Interviewer: What surface does this nanobody cover on its target, the type II secretion system protein GspH from unclassified Nitrosomonadales? Here are the two starting chains, each numbered straight through from its first residue.
Target sequence: MVIAGIMLGMVSFNAMPDDRQALQHDAQRIALLLQLARDEAIVRNRPIAFEAEADRYRFLLHDENTWQILKQDDLLREREFKRFPVTFSITPPLIGQTTPLRIIFGREPVDKPFVLTLAVGDAQAAIRADGIGHFTVE
Starting nanobody: EVQLVESGGGLVQPGGSLRLSCAASDYTIDLDLMGWYRQAPGKGREFVAAIDYNGRPFYADSVKGRFTISRDNSKNTVYLQMNSLRAEDTAVYYCAATERGGATFGYWGQGTQVTVSS

The two are predicted to dock like this:
Amino acid sequence: MVIAGIMLGMVSFNAMPDDRQALQHDAQRIALLLQLARDEAIVRNRPIAFEAEADRYRFLLHDENTWQILKQDDLLREREFKRFPVTFSITPPLIGQTTPLRIIFGREPVDKPFVLTLAVGDAQAAIRADGIGHFTVE
Amino acid sequence: EVQLVESGGGLVQPGGSLRLSCAASDYTIDLDLMGWYRQAPGKGREFVAAIDYNGRPFYADSVKGRFTISRDNSKNTVYLQMNSLRAEDTAVYYCAATERGGATFGYWGQGTQVTVSS
């Protein structure tokens, strides 16, 4: 009994990050993947989109007039958020906002800057894109 | 925000069912994610279920298979069908919604009590 109680307390301390830690981890990964997606769009000479829903996100390649999930890319694969539901806003607002949210990286090395804000529970994180390939979490 | 009105709470025996409703007021608000959170006495607010404008549902693990969320955009209304209710489902259930393009749930109902007791 006492051993089980102590172990549960220690597991709680180490095993379950709060909403802020989980969201920050996801945002840091997304910032890196946005940079990769932007670079891959240039290298492949095809647009790549980031697409996000309340529980997951994915990357799409525009090829043959359709958007296709990047199934064979170990880095740009679909991933689930650690905590959900995640909500999003983007500044400046996208023209023709969609559900799910979609951010498109074209084949050109210069894009429009934006701030993508993510929220879950009481936690928020923001990803700032400078339009020339740098993505930072704030 | 008190533009959301819940109904359908009550007392029910374990294994029973309840259906909660949440209507956005007569406004034509452009809402995206609508859903339910719950709060038991002495506990934090817990996500239950949500549904986006396109009808895709999201469930907390604790309610999957027992609860079903649905949405009627023509009535600006979301429903939560709660089956196989358990004592641990006892809580005040709050309806919540986001505006399109909003990062947070900006609209909340006043809550409806659900009590599961034998």
């Amino acid at each position: 009994m006492v051993i089980a109680g102590i172990m549960l307390g220690m597991v709680s301390f180490n095993a379950m990050p709060d909403d802020r830690q989980a969201l920050q981890h996801d945002a840091q990964r997304i910032a890196l993947l946005l940079q990769l997606a932007r670079d891959e769009a240039i290298v492949r000479n095809r647009p790549i989109a980031f697409e996000a829903e309340a529980d997951r996100y994915r990357f799409l390649l525009h090829d043959e007039n359709t958007w296709q999930i990047l199934k064979q890319d170990d880095l740009l694969r679909e991933r689930e958020f650690k905590r959900f539901p995640v909500t999003f806003s983007i500044t400046p607002p996208l023209i023709g906002q969609t559900t799910p949210l979609r951010i498109i990286f074209g084949r050109e090395p210069v894009d429009k800057p934006f701030v993508l804000t993510l929220a879950v529970g009481d936690a928020q994180a923001a990803i700032r894109a400078d339009g020339i390939g740098h993505f930072t979490v704030e | 925000e008190v533009q959301l009105v819940e109904s359908g709470g009550g007392l029910v025996q374990p294994g029973g069912s309840l259906r909660l409703s949440c209507a956005a007021s007569d406004y034509t608000i452009d809402l995206d994610l609508m859903g339910w959170y719950r709060q038991a006495p002495g506990k934090g607010r817990e996500f239950v279920a949500a549904i986006d404008y396109n009808g895709r549902p999201f469930y907390a693990d604790s309610v999957k298979g027992r609860f079903t969320i649905s949405r009627d955009n023509s009535k600006n209304t979301v429903y939560l069908q709660m089956n196989s209710l358990r004592a641990e489902d006892t809580a005040v259930y709050y309806c919540a919604a986001t505006e399109r393009g909003g990062a947070t749930f900006g609209y909340w109902g006043q809550g409806t009590q659900v009590t599961v007791s034998s």

Designer: It covers a mixed patch. The target's Phe84 and Pro85 form a greasy area, met by the binder's Leu33, Phe47 and Phe105. Beside it lies a charged stretch, Glu53, Asp55 and Arg56, facing the binder's Arg56 and Phe58. Thr99 offers a polar corner to the binder's Asp32, Asp52 and Asn54, and the strand at Thr87, Phe88 and Ser89 runs along the binder's third loop. No one has made or tested any of these proteins: the structures and the binding outcomes are all computed.

Interviewer: Take a design with two mutations, Asn54 to Ser and Arg100 to Pro. Asn54 hydrogen-bonds to the backbone of the target's Thr99, while Arg100 only grazes Gln97. Would the pair hurt how this binder sticks to the target?

Designer: Yes, it's predicted to hurt, and badly. The model no longer settles on a way for the two proteins to dock, so there are no new contacts to read. Serine's shorter side chain may not reach Thr99, but the pair can't be split. The parent sequence stays as it was.

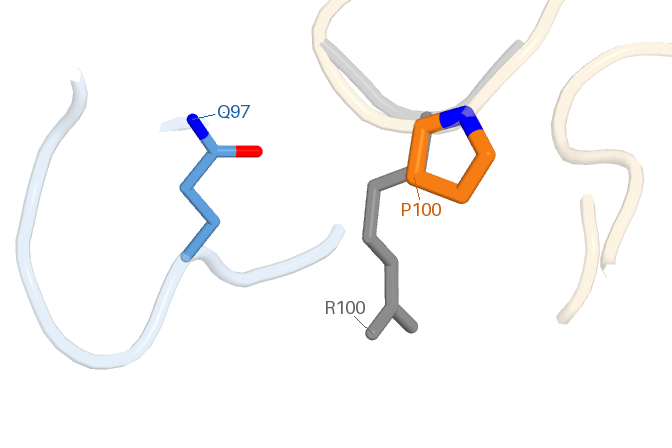
Binder Arg100 (gray) to Pro (orange), laid onto the earlier pose, with the target's Gln97 in blue. Here and below, any dashes link polar atoms that lie close in one sampled model; some don't hold up in repeat predictions, and the text doesn't count them.

Interviewer: What's the binding verdict on Glu99 to Ile? That residue has no steady contact with the target.

Designer: Indifferent: no real change is predicted. Isoleucine finds no steady contact either, which probably explains it. The parent sequence is kept.

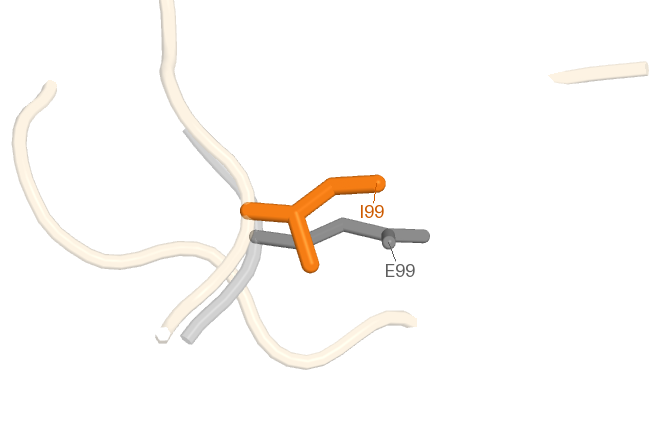
Binder Glu99 to Ile, with no target residue close enough to be drawn.

Interviewer: Next, Asp32 to Gln with Thr104 to Arg. Asp32 hydrogen-bonds to the target's Thr99, and Thr104 lightly brushes Thr87, Ala119 and Gln124. Would ordering that design give me a better binder than I have now?

Designer: No, a much worse one, by the prediction. Arg104 gains a hydrogen bond from its backbone to Thr87, but Gln32 holds nothing steadily, and Asp52 and Asn54 also let go of Thr99. Losing that polar corner is the likely problem, though the model doesn't say which mutation is to blame. The parent sequence doesn't change.

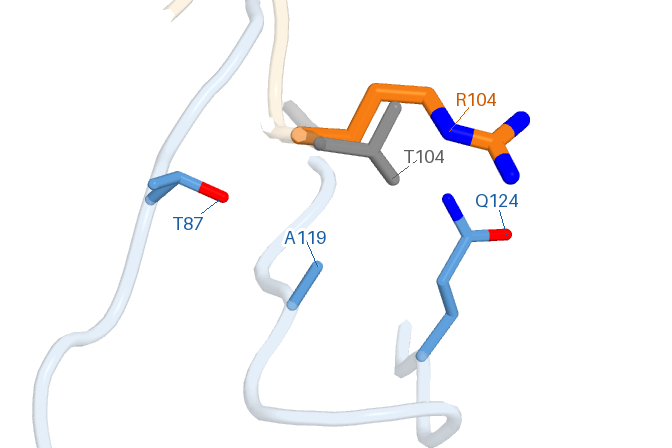
Binder Thr104 to Arg, near the target's Thr87, Ala119 and Gln124.

Interviewer: Real talk, is Gly102 to Tyr plus Ala103 to Gln bad news for binding?

Designer: Gly102 sits lightly against the target's Thr87, Phe88 and Ser89. Ala103 packs on Phe88, Ser89 and Thr117, and its backbone hydrogen-bonds to Thr87. And yes, binding is expected to suffer severely: no reliable docked arrangement survives. Two larger side chains may simply be too bulky so close to the strand. The parent sequence carries on without them.

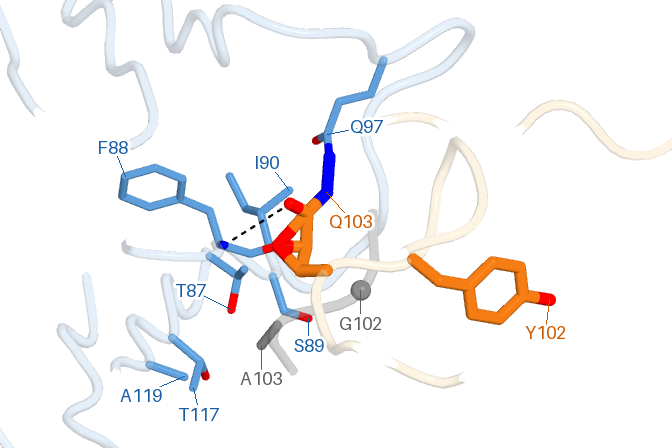
Binder Gly102 to Tyr and Ala103 to Gln, beside the target's Thr87, Phe88, Ser89, Ile90, Gln97, Thr117 and Ala119.

Interviewer: Now Leu33 to Asn and Asp52 to Gly. Leu33 packs on the target's Pro85; Asp52 packs on Thr99 but sits near Glu53, which is also negative. Does the design leave binding unchanged?

Designer: No, predicted binding drops sharply, and again the docked pose is lost. Polar asparagine is a poor match for greasy Pro85, which may contribute, but this design doesn't separate the two mutations. The parent sequence stands.

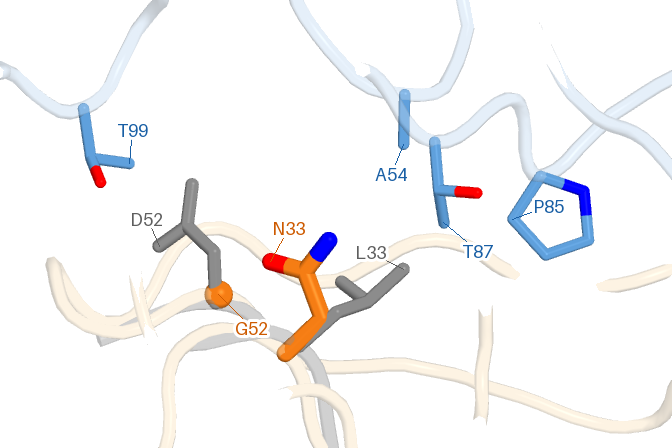
Binder Leu33 to Asn and Asp52 to Gly, laid onto the earlier pose, with the target's Ala54, Pro85, Thr87 and Thr99.

Interviewer: Would Phe58 to Tyr hurt how the binder sticks? Phe58 packs on the target's Ala54 and Asp55.

Designer: No, it should help, actually; the model ranks it better. Tyr58 keeps that packing, extends it to Phe84, and hydrogen-bonds to the backbone of Ala54. The likely reason is that tyrosine keeps the aromatic ring and adds a polar hydroxyl. The mutation joins the parent sequence.

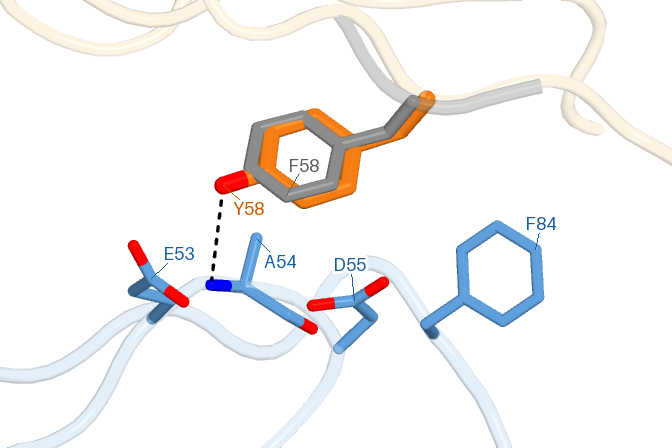
Binder Phe58 to Tyr, with the target's Glu53, Ala54, Asp55 and Phe84.

Interviewer: What's the verdict on Leu33 to Phe combined with Tyr58 to Ser? Leu33 still packs on Pro85, and Tyr58 has the contacts you just described.

Designer: Unfavorable: much weaker binding is predicted, with no dependable pose. Serine has no ring to cover Ala54, Asp55 and Phe84, a plausible cause, but the change at Leu33 could matter too. Both mutations are dropped.

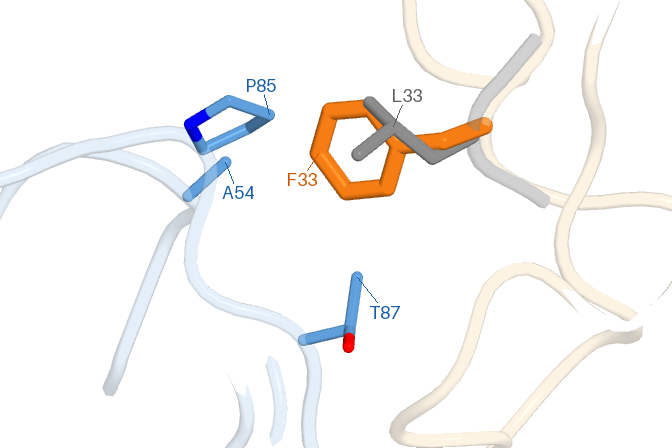
Binder Leu33 to Phe, laid onto the earlier pose, near the target's Ala54, Pro85 and Thr87.

Interviewer: Ala103 to Gly, then. The alanine packs on Phe88, Ser89 and Thr117, with a backbone hydrogen bond to Thr87. Would ordering this give me a better binder?

Designer: Yes, a better binder, according to the prediction. The whole pose shifts. Gly103 now pairs backbone to backbone with Phe88, while Leu33 loses Pro85 and Arg100 loses a hydrogen bond to Thr99. With no side chain, glycine may let the loop sit closer to the strand. It enters the parent sequence.

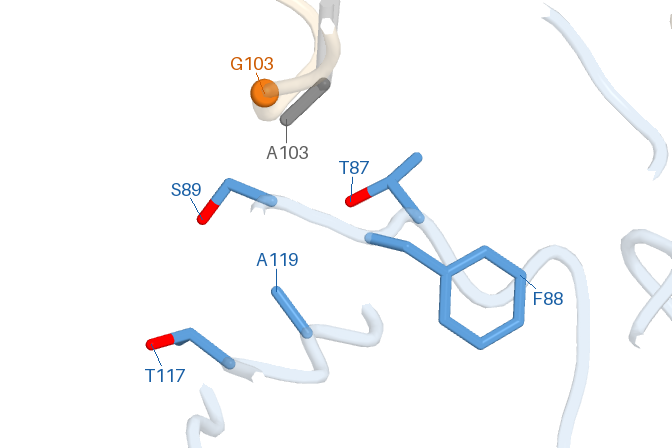
Binder Ala103 to Gly, against the target's Thr87, Phe88, Ser89, Thr117 and Ala119.

Interviewer: Is Arg56 to Ser with Arg100 to Gln bad news?

Designer: The binder's Arg56 makes salt bridges with the target's Glu53 and Asp55 and packs on Glu53 and Arg56, a like charge. Arg100 packs on Thr98. Still, it's neutral news: predicted binding hardly moves. Ser56 only skims Glu53, Gln100 keeps Thr98, and Tyr58 picks up a hydrogen bond to Glu53, which may offset the lost charge pairing. The parent sequence remains the same.

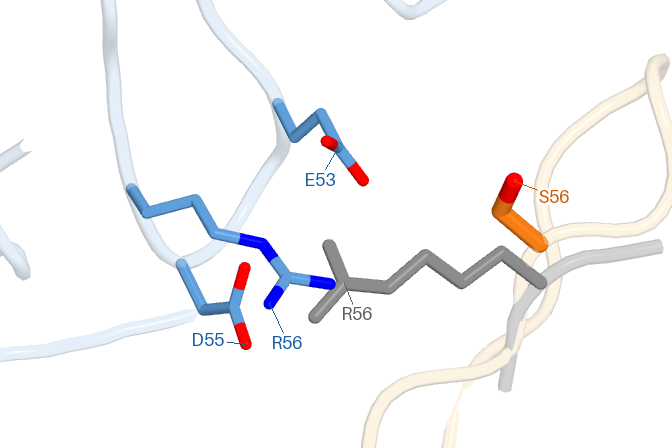
Binder Arg56 to Ser, with the target's Glu53, Asp55 and Arg56.

Interviewer: Does Asp32 to Tyr together with Gly103 to Arg leave binding unchanged? In the shifted pose, Asp32 packs on Thr98 and Thr99 and hydrogen-bonds to Thr99, backbone included. Gly103 has its pairing with Phe88.

Designer: No, binding is predicted to go down steeply, and the docked pose falls apart. A long, charged arginine probably doesn't fit where glycine lies against the strand, though the tyrosine may share the blame. Neither is carried forward.

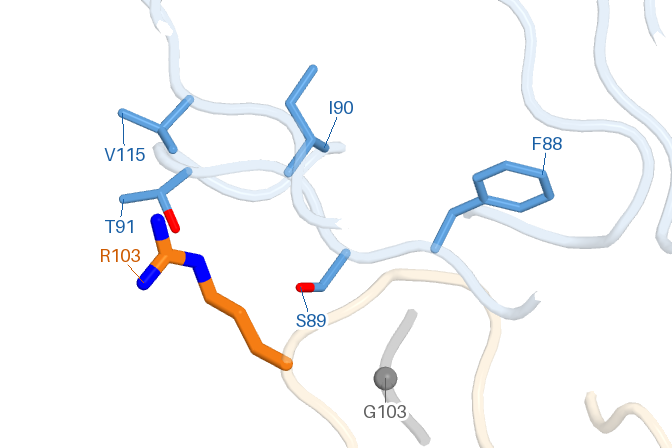
Binder Gly103 to Arg, laid onto the earlier pose, near the target's Phe88, Ser89, Ile90, Thr91 and Val115.

Interviewer: Would Arg56 to Lys plus Thr98 to Val hurt? Arg56 has the salt bridges you mentioned, and Thr98 just touches Thr87.

Designer: No, the pair is predicted to help. Lys56 keeps both salt bridges, as its positive charge would suggest, and Val98 touches Thr87 as lightly as before. Elsewhere, Arg100 gains packing on Gln97 and a hydrogen bond to Thr99, and the backbone of Gly103 gains one to Thr87. Which mutation earns the credit is unclear. Both enter the parent sequence.

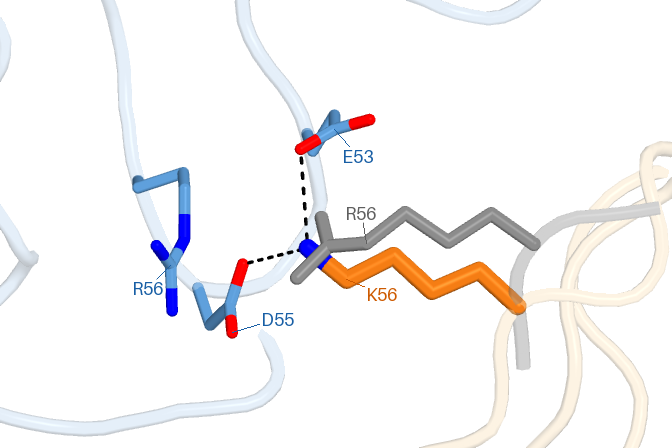
Binder Arg56 to Lys, facing the target's Glu53, Asp55 and Arg56.

Interviewer: What's the verdict on Gly103 to Ile? The glycine now bonds through its backbone to both Thr87 and Phe88.

Designer: Unfavorable: weaker binding is predicted. Ile103 packs on far more, from Thr87 to Ser89 and Thr117 to Ala119, yet the pairing with Phe88 goes, as does Arg100's bond to Thr99. The added bulk probably costs more than its greasy contact returns. Glycine stays.

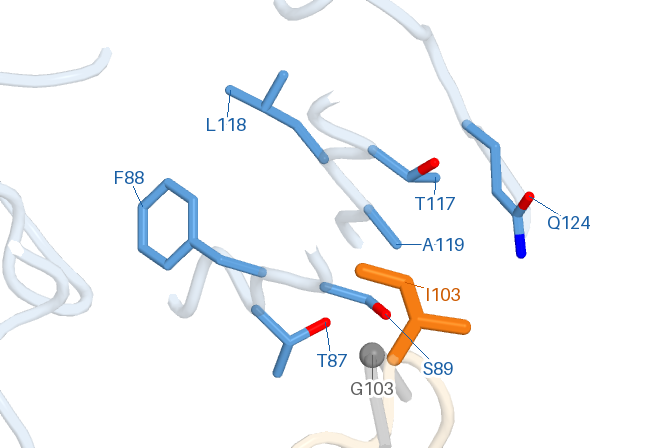
Binder Gly103 to Ile, among the target's Thr87, Phe88, Ser89, Thr117, Leu118, Ala119 and Gln124.

Interviewer: And Asp52 to Gly on its own? Asp52 packs on Thr99, with Glu53's like charge nearby. Is that a better binder than I have now?

Designer: No, a worse one, the model says. Gly52 makes no steady contact, Asn54 loses Thr99's backbone, and Lys56 loses Asp55. Easing the repulsion from Glu53 apparently doesn't make up for the missing side chain. Asp52 stays in the parent sequence.

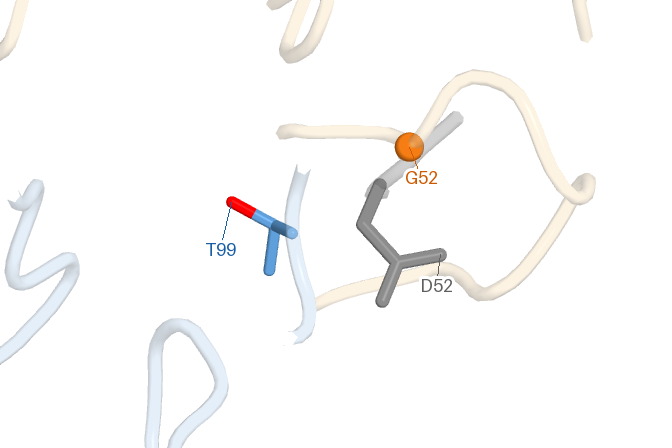
Binder Asp52 to Gly, beside the target's Thr99.

Interviewer: Is Gly103 to Asn bad news, given those same two backbone bonds?

Designer: Yes, predicted binding suffers. Asn103 keeps the bond to Thr87 and packs on Phe88 and Ser89, but the pairing with Phe88 disappears and Arg100 lets go of Gln97 and Thr99. Once more, a side chain here seems to get in the way. The parent sequence is unchanged.

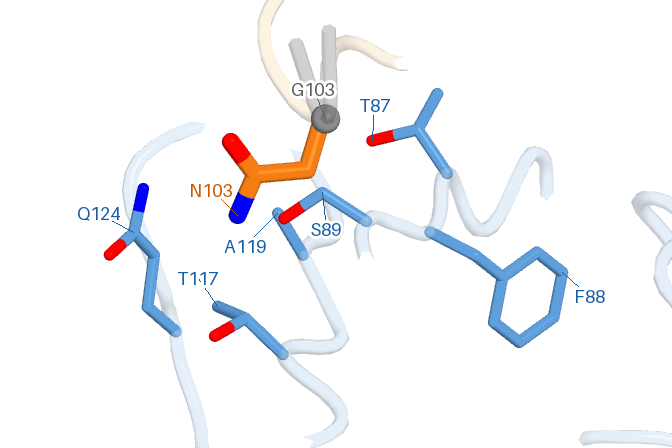
Binder Gly103 to Asn, near the target's Thr87, Phe88, Ser89, Thr117, Ala119 and Gln124.

Interviewer: Does Asp32 to Pro leave binding unchanged? Asp32 packs on and hydrogen-bonds to Thr99.

Designer: No, binding is predicted to go down, by a lot. Pro32 hardly meets Thr99, and Gly103 loses its pairing with Phe88. Proline can't replace aspartate's charged, hydrogen-bonding side chain, the likeliest reason. Asp32 is retained.

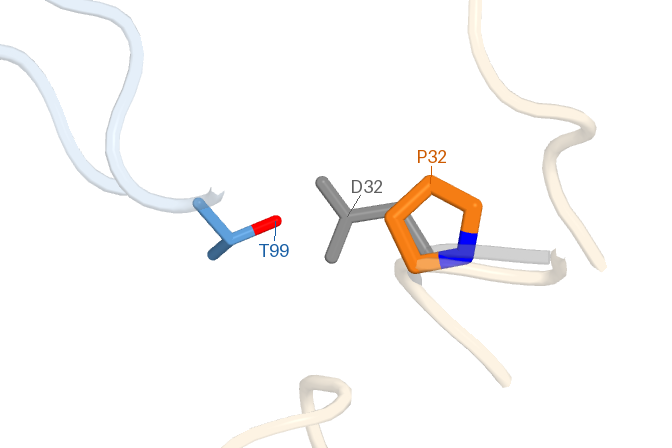
Binder Asp32 to Pro, with the target's Thr99.

Interviewer: So which design comes out on top?

Designer: The parent sequence as it now stands, with Lys56, Tyr58, Val98 and Gly103. It is predicted to bind far better than the starting nanobody.
Best design: EVQLVESGGGLVQPGGSLRLSCAASDYTIDLDLMGWYRQAPGKGREFVAAIDYNGKPYYADSVKGRFTISRDNSKNTVYLQMNSLRAEDTAVYYCAAVERGGGTFGYWGQGTQVTVSS

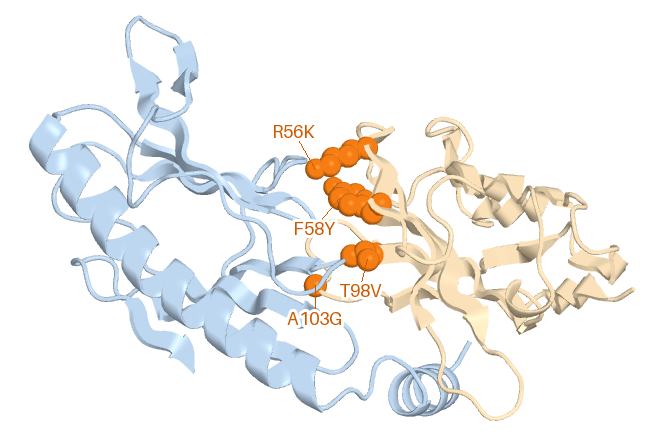
The whole complex, target pale blue and nanobody pale orange, with the side chains that differ from the start as orange spheres.

Interviewer: What does this target want from a binder?

Designer: The predictions favor four things. At Thr99, keep acidic, hydrogen-bonding Asp32: proline alone is very costly there, and glutamine and tyrosine fail in pairs. Keep Asp52 as well, since glycine alone weakens binding. Against Ala54, Asp55 and Phe84, position 58 wants an aromatic ring with a hydroxyl, so tyrosine over phenylalanine. Along the Thr87 to Ser89 strand, position 103 wants glycine: alanine, isoleucine and asparagine each rank below it, even when they pack on more of the target.

Other lessons are softer. A positive charge at 56 suits Glu53 and Asp55, but serine, paired with Gln100, comes out level, so it may not be essential. Leu33 looks worth keeping, though its replacements were only seen alongside other mutations. Phe47 and Phe105 cover the greasy Phe84 and Pro85 area and were never varied. Position 99 seems free to change. Above all, avoid bulk at 103 and proline at 32, and don't judge a mutation by how many contacts it adds.